# Reading an antibody interface on SUMO3

The surface this antibody Fv covers on small ubiquitin-related modifier 3 (SUMO3) runs along a strand and its neighbouring helix, where hydrophobic side chains lie among charged ones. All structures and changes in binding here come from computation, not measurement.

Target: MSEEKPKEGVKTENDHINLKVAGQDGSVVQFKIKRHTPLSKLMKAYCERQGLSMRQIRFRFDGQPINETDTPAQLEMEDEDTIDVFQQQTGGVPESSLAGHSF

Starting binder: VH: EVQLLESGGGLVQPGGSLRLSCAASGFTVSDYKISWVRQAPGKGLEWVSSIGDGEGNTYYADSVKGRFTISRDNSKNTLYLQMNSLRAEDTAVYYCARLYPNDVDDDNFDAVWGQGTTVTVSS VL: QAVLTQPASLSASPGASASLTCTLRSGFNVGIFGIYWYQQKPGSPPQYLLRYDSDSDKQQGSGVPSRFSGSKDASANAGILLISGLQSEDEADYYCMILYRNRAVFGGGTKLTVL

Folding the sequences together gives this model.
Amino acid sequence: MSEEKPKEGVKTENDHINLKVAGQDGSVVQFKIKRHTPLSKLMKAYCERQGLSMRQIRFRFDGQPINETDTPAQLEMEDEDTIDVFQQQTGGVPESSLAGHSF
Amino acid sequence: EVQLLESGGGLVQPGGSLRLSCAASGFTVSDYKISWVRQAPGKGLEWVSSIGDGEGNTYYADSVKGRFTISRDNSKNTLYLQMNSLRAEDTAVYYCARLYPNDVDDDNFDAVWGQGTTVTVSS
Amino acid sequence: QAVLTQPASLSASPGASASLTCTLRSGFNVGIFGIYWYQQKPGSPPQYLLRYDSDSDKQQGSGVPSRFSGSKDASANAGILLISGLQSEDEADYYCMILYRNRAVFGGGTKLTVL
Repeated sequence: MSEEKPKEGVKTENDHINLKVAGQDGSVVQFKIKRHTPLSKLMKAYCERQGLSMRQIRFRFDGQPINETDTPAQLEMEDEDTIDVFQQQTGGVPESSLAGHSF
Repeated sequence: EVQLLESGGGLVQPGGSLRLSCAASGFTVSDYKISWVRQAPGKGLEWVSSIGDGEGNTYYADSVKGRFTISRDNSKNTLYLQMNSLRAEDTAVYYCARLYPNDVDDDNFDAVWGQGTTVTVSS
Repeated sequence: QAVLTQPASLSASPGASASLTCTLRSGFNVGIFGIYWYQQKPGSPPQYLLRYDSDSDKQQGSGVPSRFSGSKDASANAGILLISGLQSEDEADYYCMILYRNRAVFGGGTKLTVL
């Protein structure tokens, strides 16, 4: 009888995959996710680890934007697949050179 | 059940070297980002270094970059911190810690800290 | 200058509440960071208390009493750890932490005294 404790967080091998999230700076962060979990959960975890706002970046898989309700299963992701992160165009530099006006 | 156990601390002269070990049990060390965090006597917590899950990307605080090297031996389920060119300000208790999850579905995650190992850099 | 600033000390009576602040430096917006909190008693390693990002995105550490809670004060650019119903065993050092660019960033800690 070795029923010391339930093993919370134990995952079946077929239910989880590892996904890499690659930034434009060459950084890679790896996450585990269930195949039927919405990818928004992974994108949120990435933003927390990086200290980024979701509004500042975009996520793509195979060049296509990832929607909030997409799942790894729906996008046919496989273990060790890569999600690419791109800067969202939200306003550019703080200098007034672009907002600089002349008549 | 889930544990981290540091070892390898000791007394060393300035300019010397020391290697710390962090043995993990109850989980696979390469599945998580694991950090070294130090605490100088009477001071607060200072992040030192991390090694990422999977391919093992490494990160360092500016205060140790170029002097310290974090590494991992997956066959021994153990991390290391190689500390070179030690200075008096490196005197601290060094903790090995699993600070946050890598699994986005792990609602039961809990952080794990080791007991710490003491490094004293003194002439 | 420090990214996270905590008061060095705070005192409160048993049964009262303590509100521990973790203020982010100008240029950091508390609204986009999950705030992690740790308790450390003398001679012991830190212990995880909780993470707070929003009321819909927070997580309590295993075995941590519900009298420990997190919040944010956007006008002060600060994370808040509230400890209600203070007990003598709550006397400890408390650290906040954020994640930023793959680094863990700690505050300087607050020593809470319960008299």

HC and LC mark the binder's heavy and light chains, each numbered sequentially. Residues without a chain label belong to the target.

## Trial 1

Q: Where does the variant with LC D57S and LC Y100R land relative to the starting design?

A: Below it, by prediction. LC D57 in CDR-L2 forms a salt bridge with K44, while LC Y100 in CDR-L3 only grazes R49, Q50 and G51. Serine cannot keep that charge pair, but the variant has no reliable pose, so the cause is uncertain.

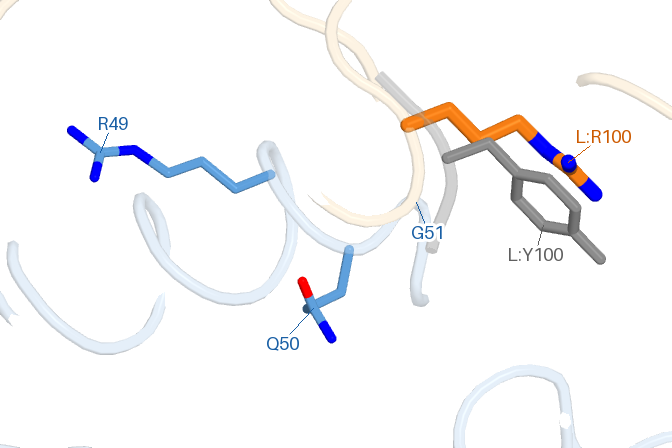
LC Y100R near R49, Q50 and G51, with the old side chain gray, the new one orange and target residues blue. Only one of the repeated predictions is pictured each time, with dashes for its possible hydrogen bonds; the description keeps to bonds found in a majority of the models.

## Trial 2

Q: Do HC E55Q and HC N108I reduce binding?

A: Yes, they reduce predicted binding. Neutral glutamine in CDR-H2 loses the salt bridge to K20, a plausible cost, while HC position 108 has no stable contact either way. The binder also shifts, losing bridges to K41 and E48.

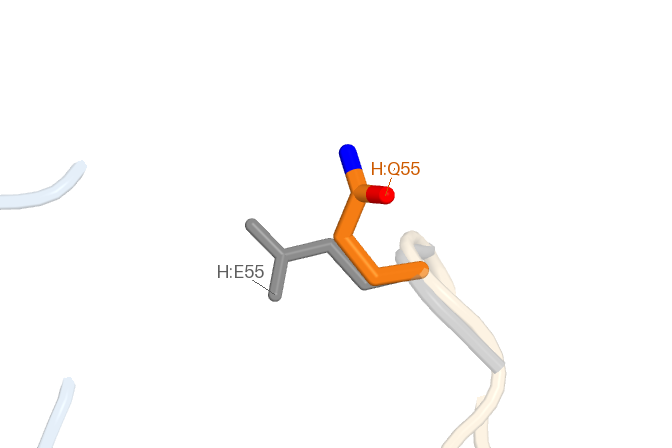
HC E55Q, with the old binder overlaid on the new pose and no target residue close enough to draw.

## Trial 3

Q: My colleague thinks HC D53A binds more poorly than the running best. Do you agree?

A: No, it is predicted to bind more strongly and becomes the running best. The CDR-H2 aspartate rests against Q30, which alanine hardly reaches, and LC I32 gains contact with L52. Removing a charge with no evident partner may make this spot easier to bury.

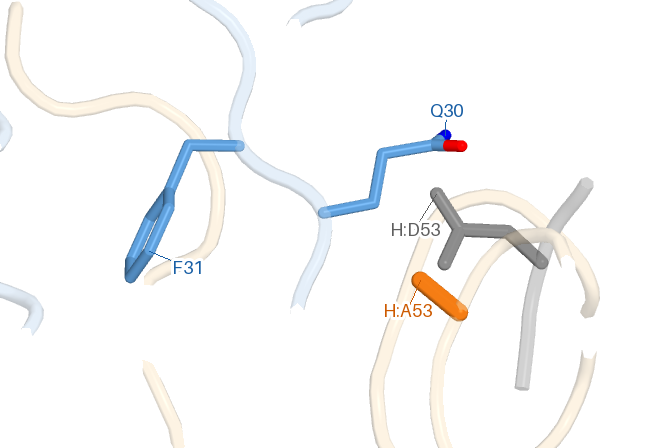
HC D53A beside Q30 and F31.

## Trial 4

Q: Do HC S30G and LC R51Q leave binding unchanged?

A: No, predicted binding falls sharply. HC S30 in CDR-H1 only brushes Q30, whereas framework residue LC R51 forms a salt bridge with E48. Losing that charge may matter, but the variant cannot be placed confidently and neither change is tested alone.

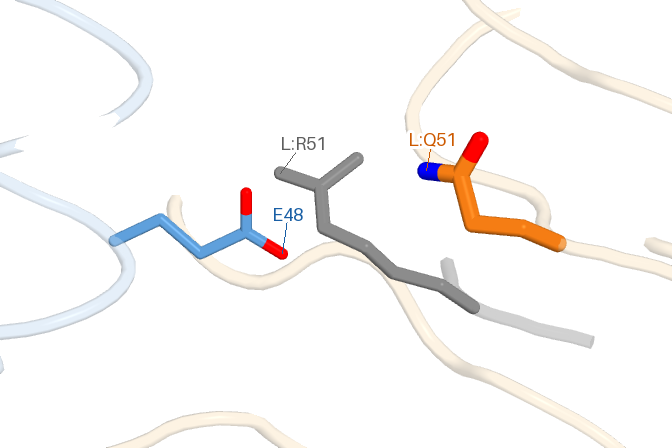
LC R51Q beside E48.

## Trial 5

Q: Suppose LC F28I and LC Y36T are present. Is this a poorer binder?

A: Yes, a far poorer one in the prediction. In CDR-L1, threonine loses tyrosine's hydrogen bond and packing with E48, and isoleucine loses a faint contact with S96. Shrinking two aromatic residues may also unsettle the loop.

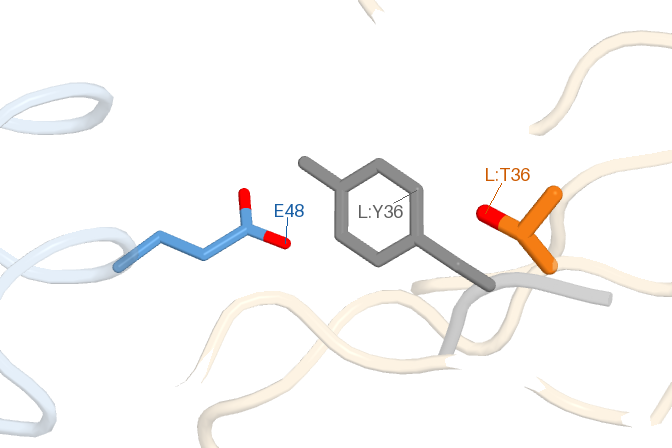
LC Y36T beside E48.

## Trial 6

Q: Will HC E55G and HC P101F let the binder engage the target more strongly?

A: No, less strongly, as modelled. Phenylalanine in CDR-H3 keeps the backbone hydrogen bond to R49 and adds contact with A45, but glycine gives up the K20 salt bridge and the pose moves. The lost bridge may outweigh the added packing.

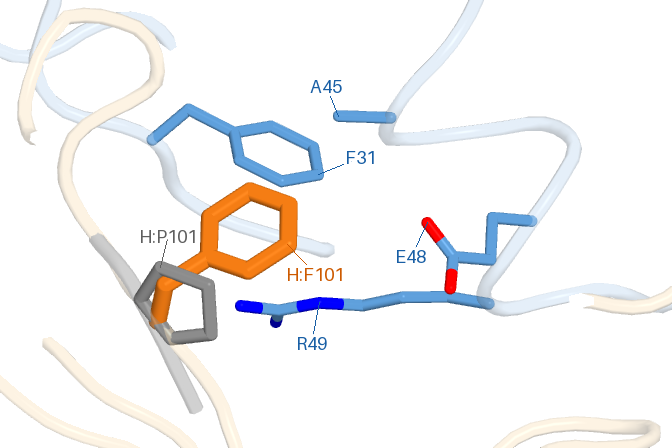
HC P101F among F31, A45, E48 and R49.

## Trial 7

Q: Where does the variant with HC Y100E and LC R101N land relative to the running best?

A: Above it in predicted binding, and both changes carry forward. In CDR-H3, tyrosine's packing against R49 becomes a salt bridge, as glutamate complements the arginine's positive charge. In CDR-L3, asparagine keeps the backbone hydrogen bond with Q50 and adds one with R49.

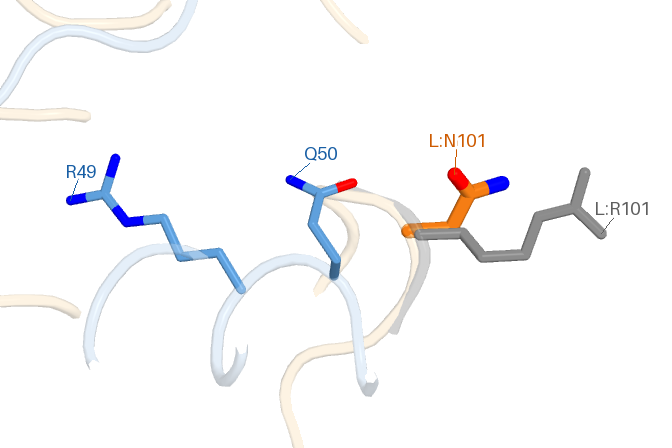
LC R101N beside R49 and Q50.

## Trial 8

Q: Do HC N57H and LC F33Q reduce binding?

A: No, predicted binding holds. Histidine in CDR-H2 trades a hydrogen bond and packing with V28 for contact with S27, while glutamine in CDR-L1 loosens the contact with G51. Neither original contact seems essential, though the running best stays as it is.

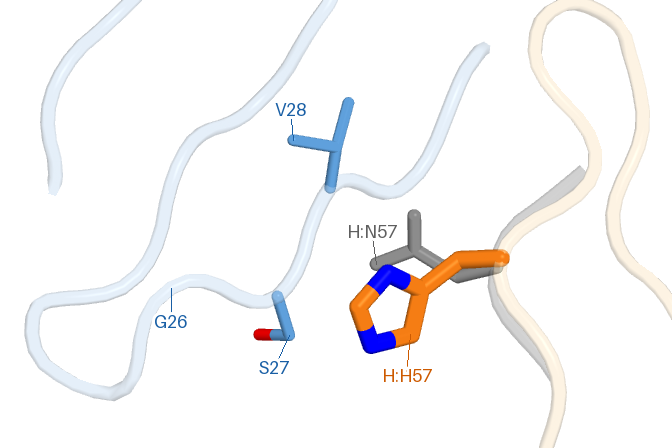
HC N57H near G26, S27 and V28, with the old binder overlaid on the new pose.

## Trial 9

Q: A colleague expects LC N101R to weaken binding. What is your opinion?

A: Computed binding is comparable, and asparagine stays. Both residues bond to R49 and Q50 through the backbone, which may explain the tolerance. Since this reversal costs nothing evident, HC Y100E probably accounts for the gain in trial 7.

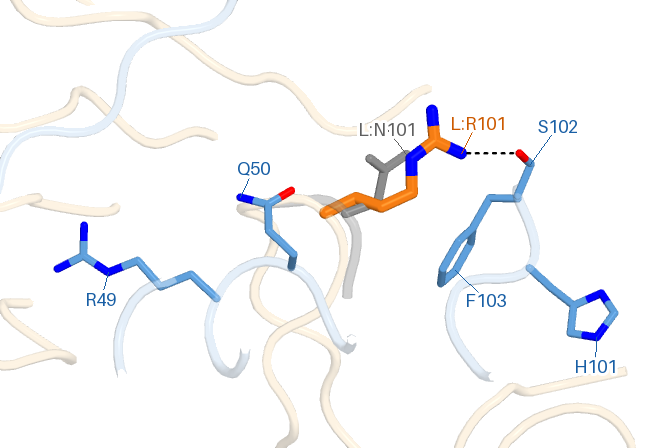
LC N101R with target residues R49, Q50, H101, S102 and F103.

## Trial 10

Q: Does HC K33T leave binding unchanged?

A: Yes, about unchanged by prediction, and it is not kept. Either residue at this CDR-H1 position only skims R49. The HC P101 hydrogen bond to R49 and some packing against E48 disappear without apparent cost.

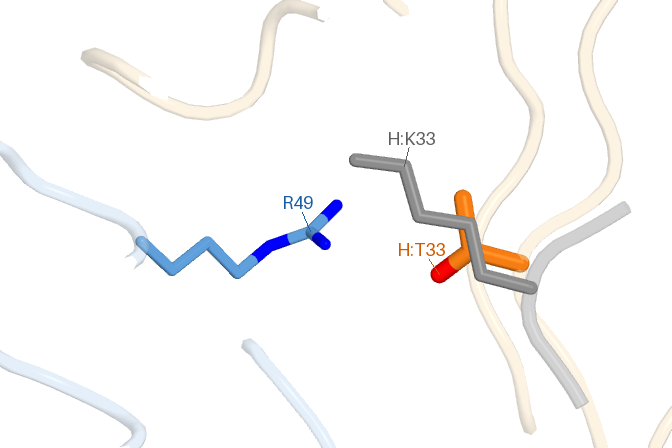
HC K33T beside R49.

## Trial 11

Q: Suppose we introduce HC E55G and HC N108P. Does the binder become poorer?

A: Yes, it is modelled as poorer. Glycine drops the K20 salt bridge, HC position 108 in CDR-H3 still has no lasting contact, and HC D105 loses its bridge to K41. Every variant so far that removes the HC E55 charge fares worse, suggesting it matters, although each carries a second change.

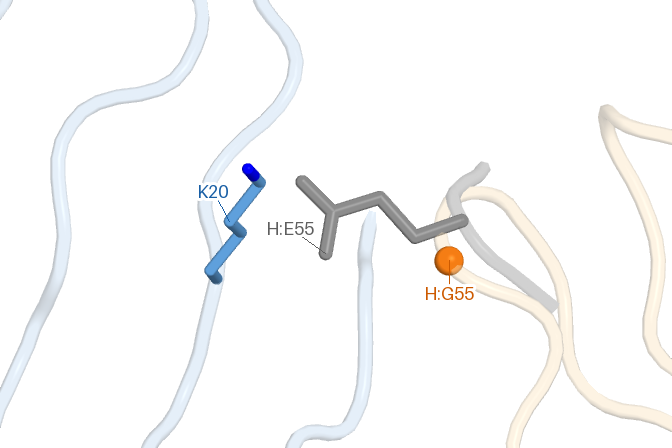
HC E55G beside K20.

## Trial 12

Q: Will HC D103Y and HC V104D strengthen the hold on the target?

A: No, the predicted hold is much weaker. HC V104 in CDR-H3 nestles among F31, I33, K41 and L42, a largely hydrophobic site that probably disfavors aspartate, which instead lies against I33, K34 and T37. HC position 103 leaves H16 and K32 for A45 and R49, and the shifted loop loses its backbone pairing with K32. Either change could contribute.

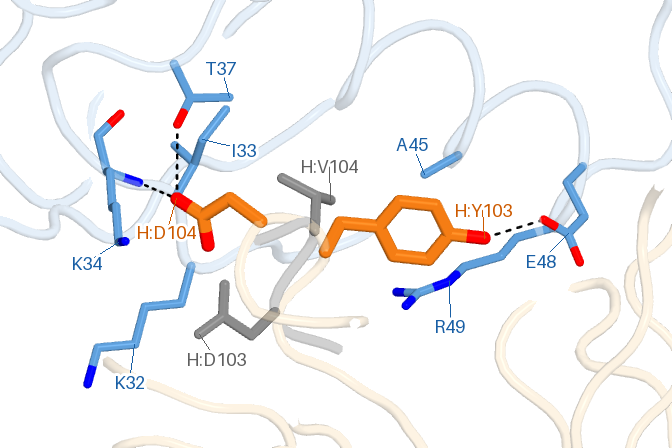
HC V104D and HC D103Y with K32, I33, K34, T37, A45, E48 and R49.

## Trial 13

Q: Where does HC N57P land relative to the running best?

A: On par, as computed, and it is not adopted. Proline lacks asparagine's amide, loses the hydrogen bond to the V28 backbone and scarcely meets that residue. As in trial 8, the bond looks dispensable.

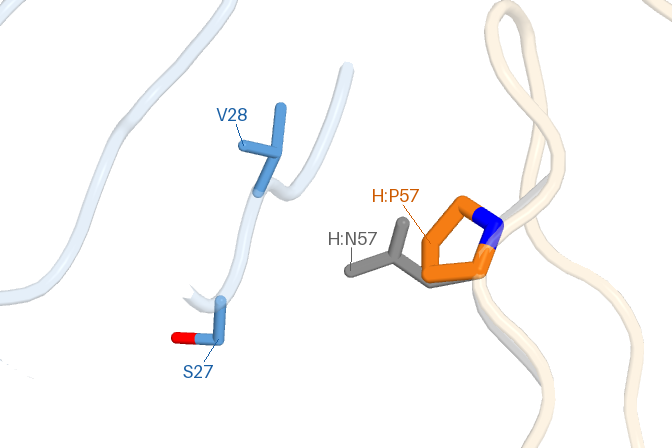
HC N57P beside S27 and V28.

## Trial 14

Q: Do HC E55D and LC N102V reduce binding?

A: Yes, the prediction is for weaker binding. Aspartate still bridges to K20. Valine in CDR-L3 keeps the backbone bond with R49 but loses asparagine's hydrogen bond to Q50. That loss or the acid's shorter reach could be responsible.

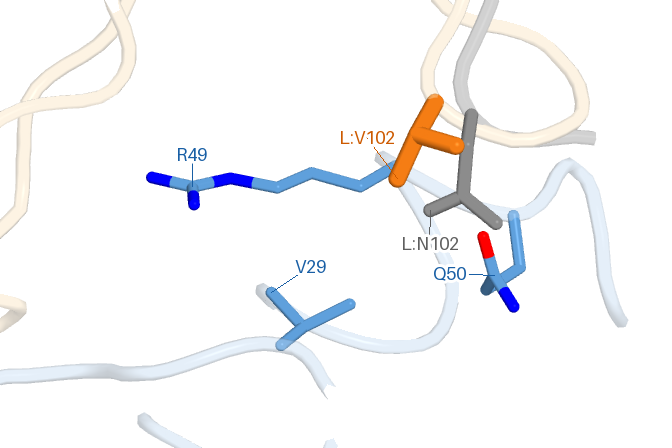
LC N102V near V29, R49 and Q50.

## Trial 15

Q: Is it true, as my colleague thinks, that LC Y36T with LC N102F binds more poorly than the running best?

A: No, it is predicted to bind more strongly, and both changes carry forward. Phenylalanine gives up the Q50 hydrogen bond but keeps the R49 backbone bond and settles against V29, Y46, R49 and Q50. Threonine loses the E48 contacts, and the shifted pose drops salt bridges to K41 and E48 while bringing three binder aspartates near E48. The ring's packing plausibly outweighs these costs, though neither change is isolated.

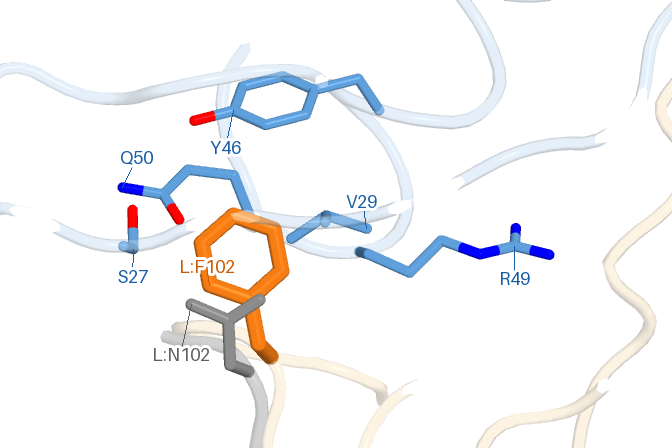
LC N102F with S27, V29, Y46, R49 and Q50, the old binder overlaid on the new pose.

## Trial 16

Q: Do HC N102A and LC G31N leave binding unchanged?

A: No, computed binding goes down. Alanine in CDR-H3 keeps the backbone pairing with K32 but loses asparagine's hydrogen bonds to the Q30 and K32 backbone, and the pose moves. Those bonds may explain the drop, though replacing glycine could also strain CDR-L1, where neither residue steadily contacts the target.

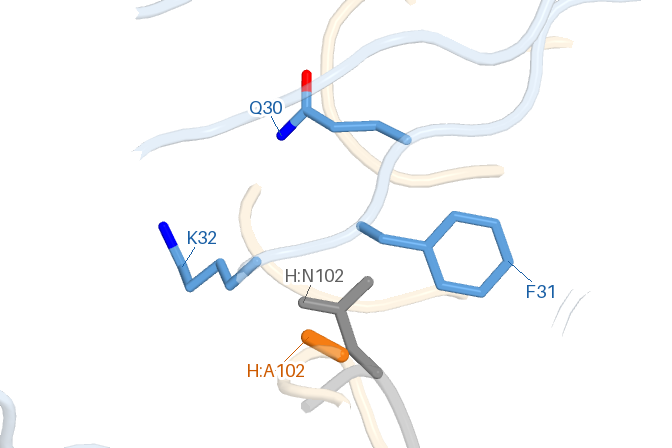
HC N102A beside Q30, F31 and K32.

## Trial 17

Q: Suppose LC N29T is present. Is this a poorer binder?

A: Yes, far poorer by prediction. The CDR-L1 asparagine has no stable target contact, while threonine hydrogen-bonds to G100 in the target's tail. Meanwhile LC F102 loses its contacts with Y46 and R49, so the damage may be indirect, through a disturbed CDR-L3.

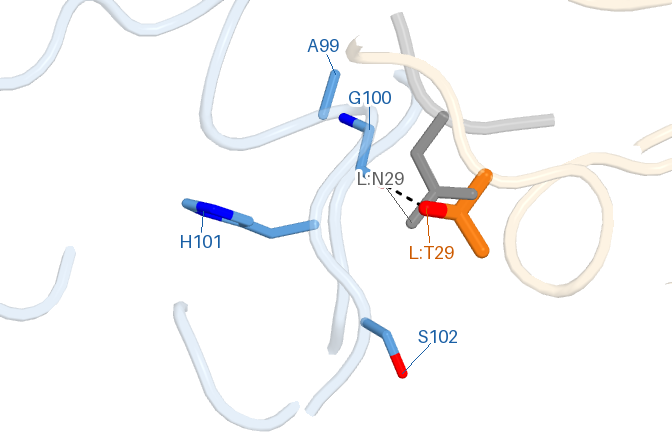
LC N29T near target residues A99, G100, H101 and S102.

## What this target wants

The overall best is the design from trial 15, carrying HC D53A, HC Y100E, LC Y36T, LC R101N and LC N102F. It is predicted to bind far better than the start, with a confidently modelled interface.

Final binder: VH: EVQLLESGGGLVQPGGSLRLSCAASGFTVSDYKISWVRQAPGKGLEWVSSIGAGEGNTYYADSVKGRFTISRDNSKNTLYLQMNSLRAEDTAVYYCARLEPNDVDDDNFDAVWGQGTTVTVSS VL: QAVLTQPASLSASPGASASLTCTLRSGFNVGIFGITWYQQKPGSPPQYLLRYDSDSDKQQGSGVPSRFSGSKDASANAGILLISGLQSEDEADYYCMILYNFRAVFGGGTKLTVL

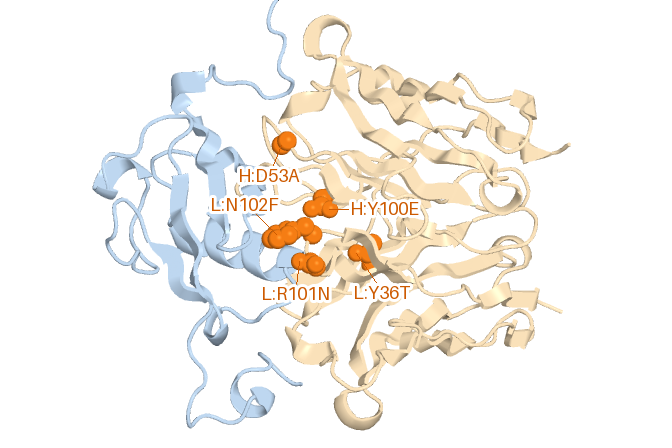
The final complex, with the target pale blue, the binder pale orange and side chains that differ from the start as orange spheres.

The predictions favor two hydrophobic anchors: valine at HC 104 against F31, I33 and L42, and an aromatic ring at LC 102 against V29 and Y46. Around them, they favor asparagine at HC 102 to bond with the target's strand, glutamates at HC 55 and HC 100 to meet K20 and R49, and a small neutral residue at HC 53. HC 33, HC 57, LC 33 and LC 101 tolerate the replacements tried.

They argue against threonine at LC 29, although the asparagine there makes no steady target contact. Less certainly, because the evidence comes from paired changes, they also disfavor an acid at HC 104, shrinking LC F28, and removing the charge at HC 55, LC 51 or LC 57.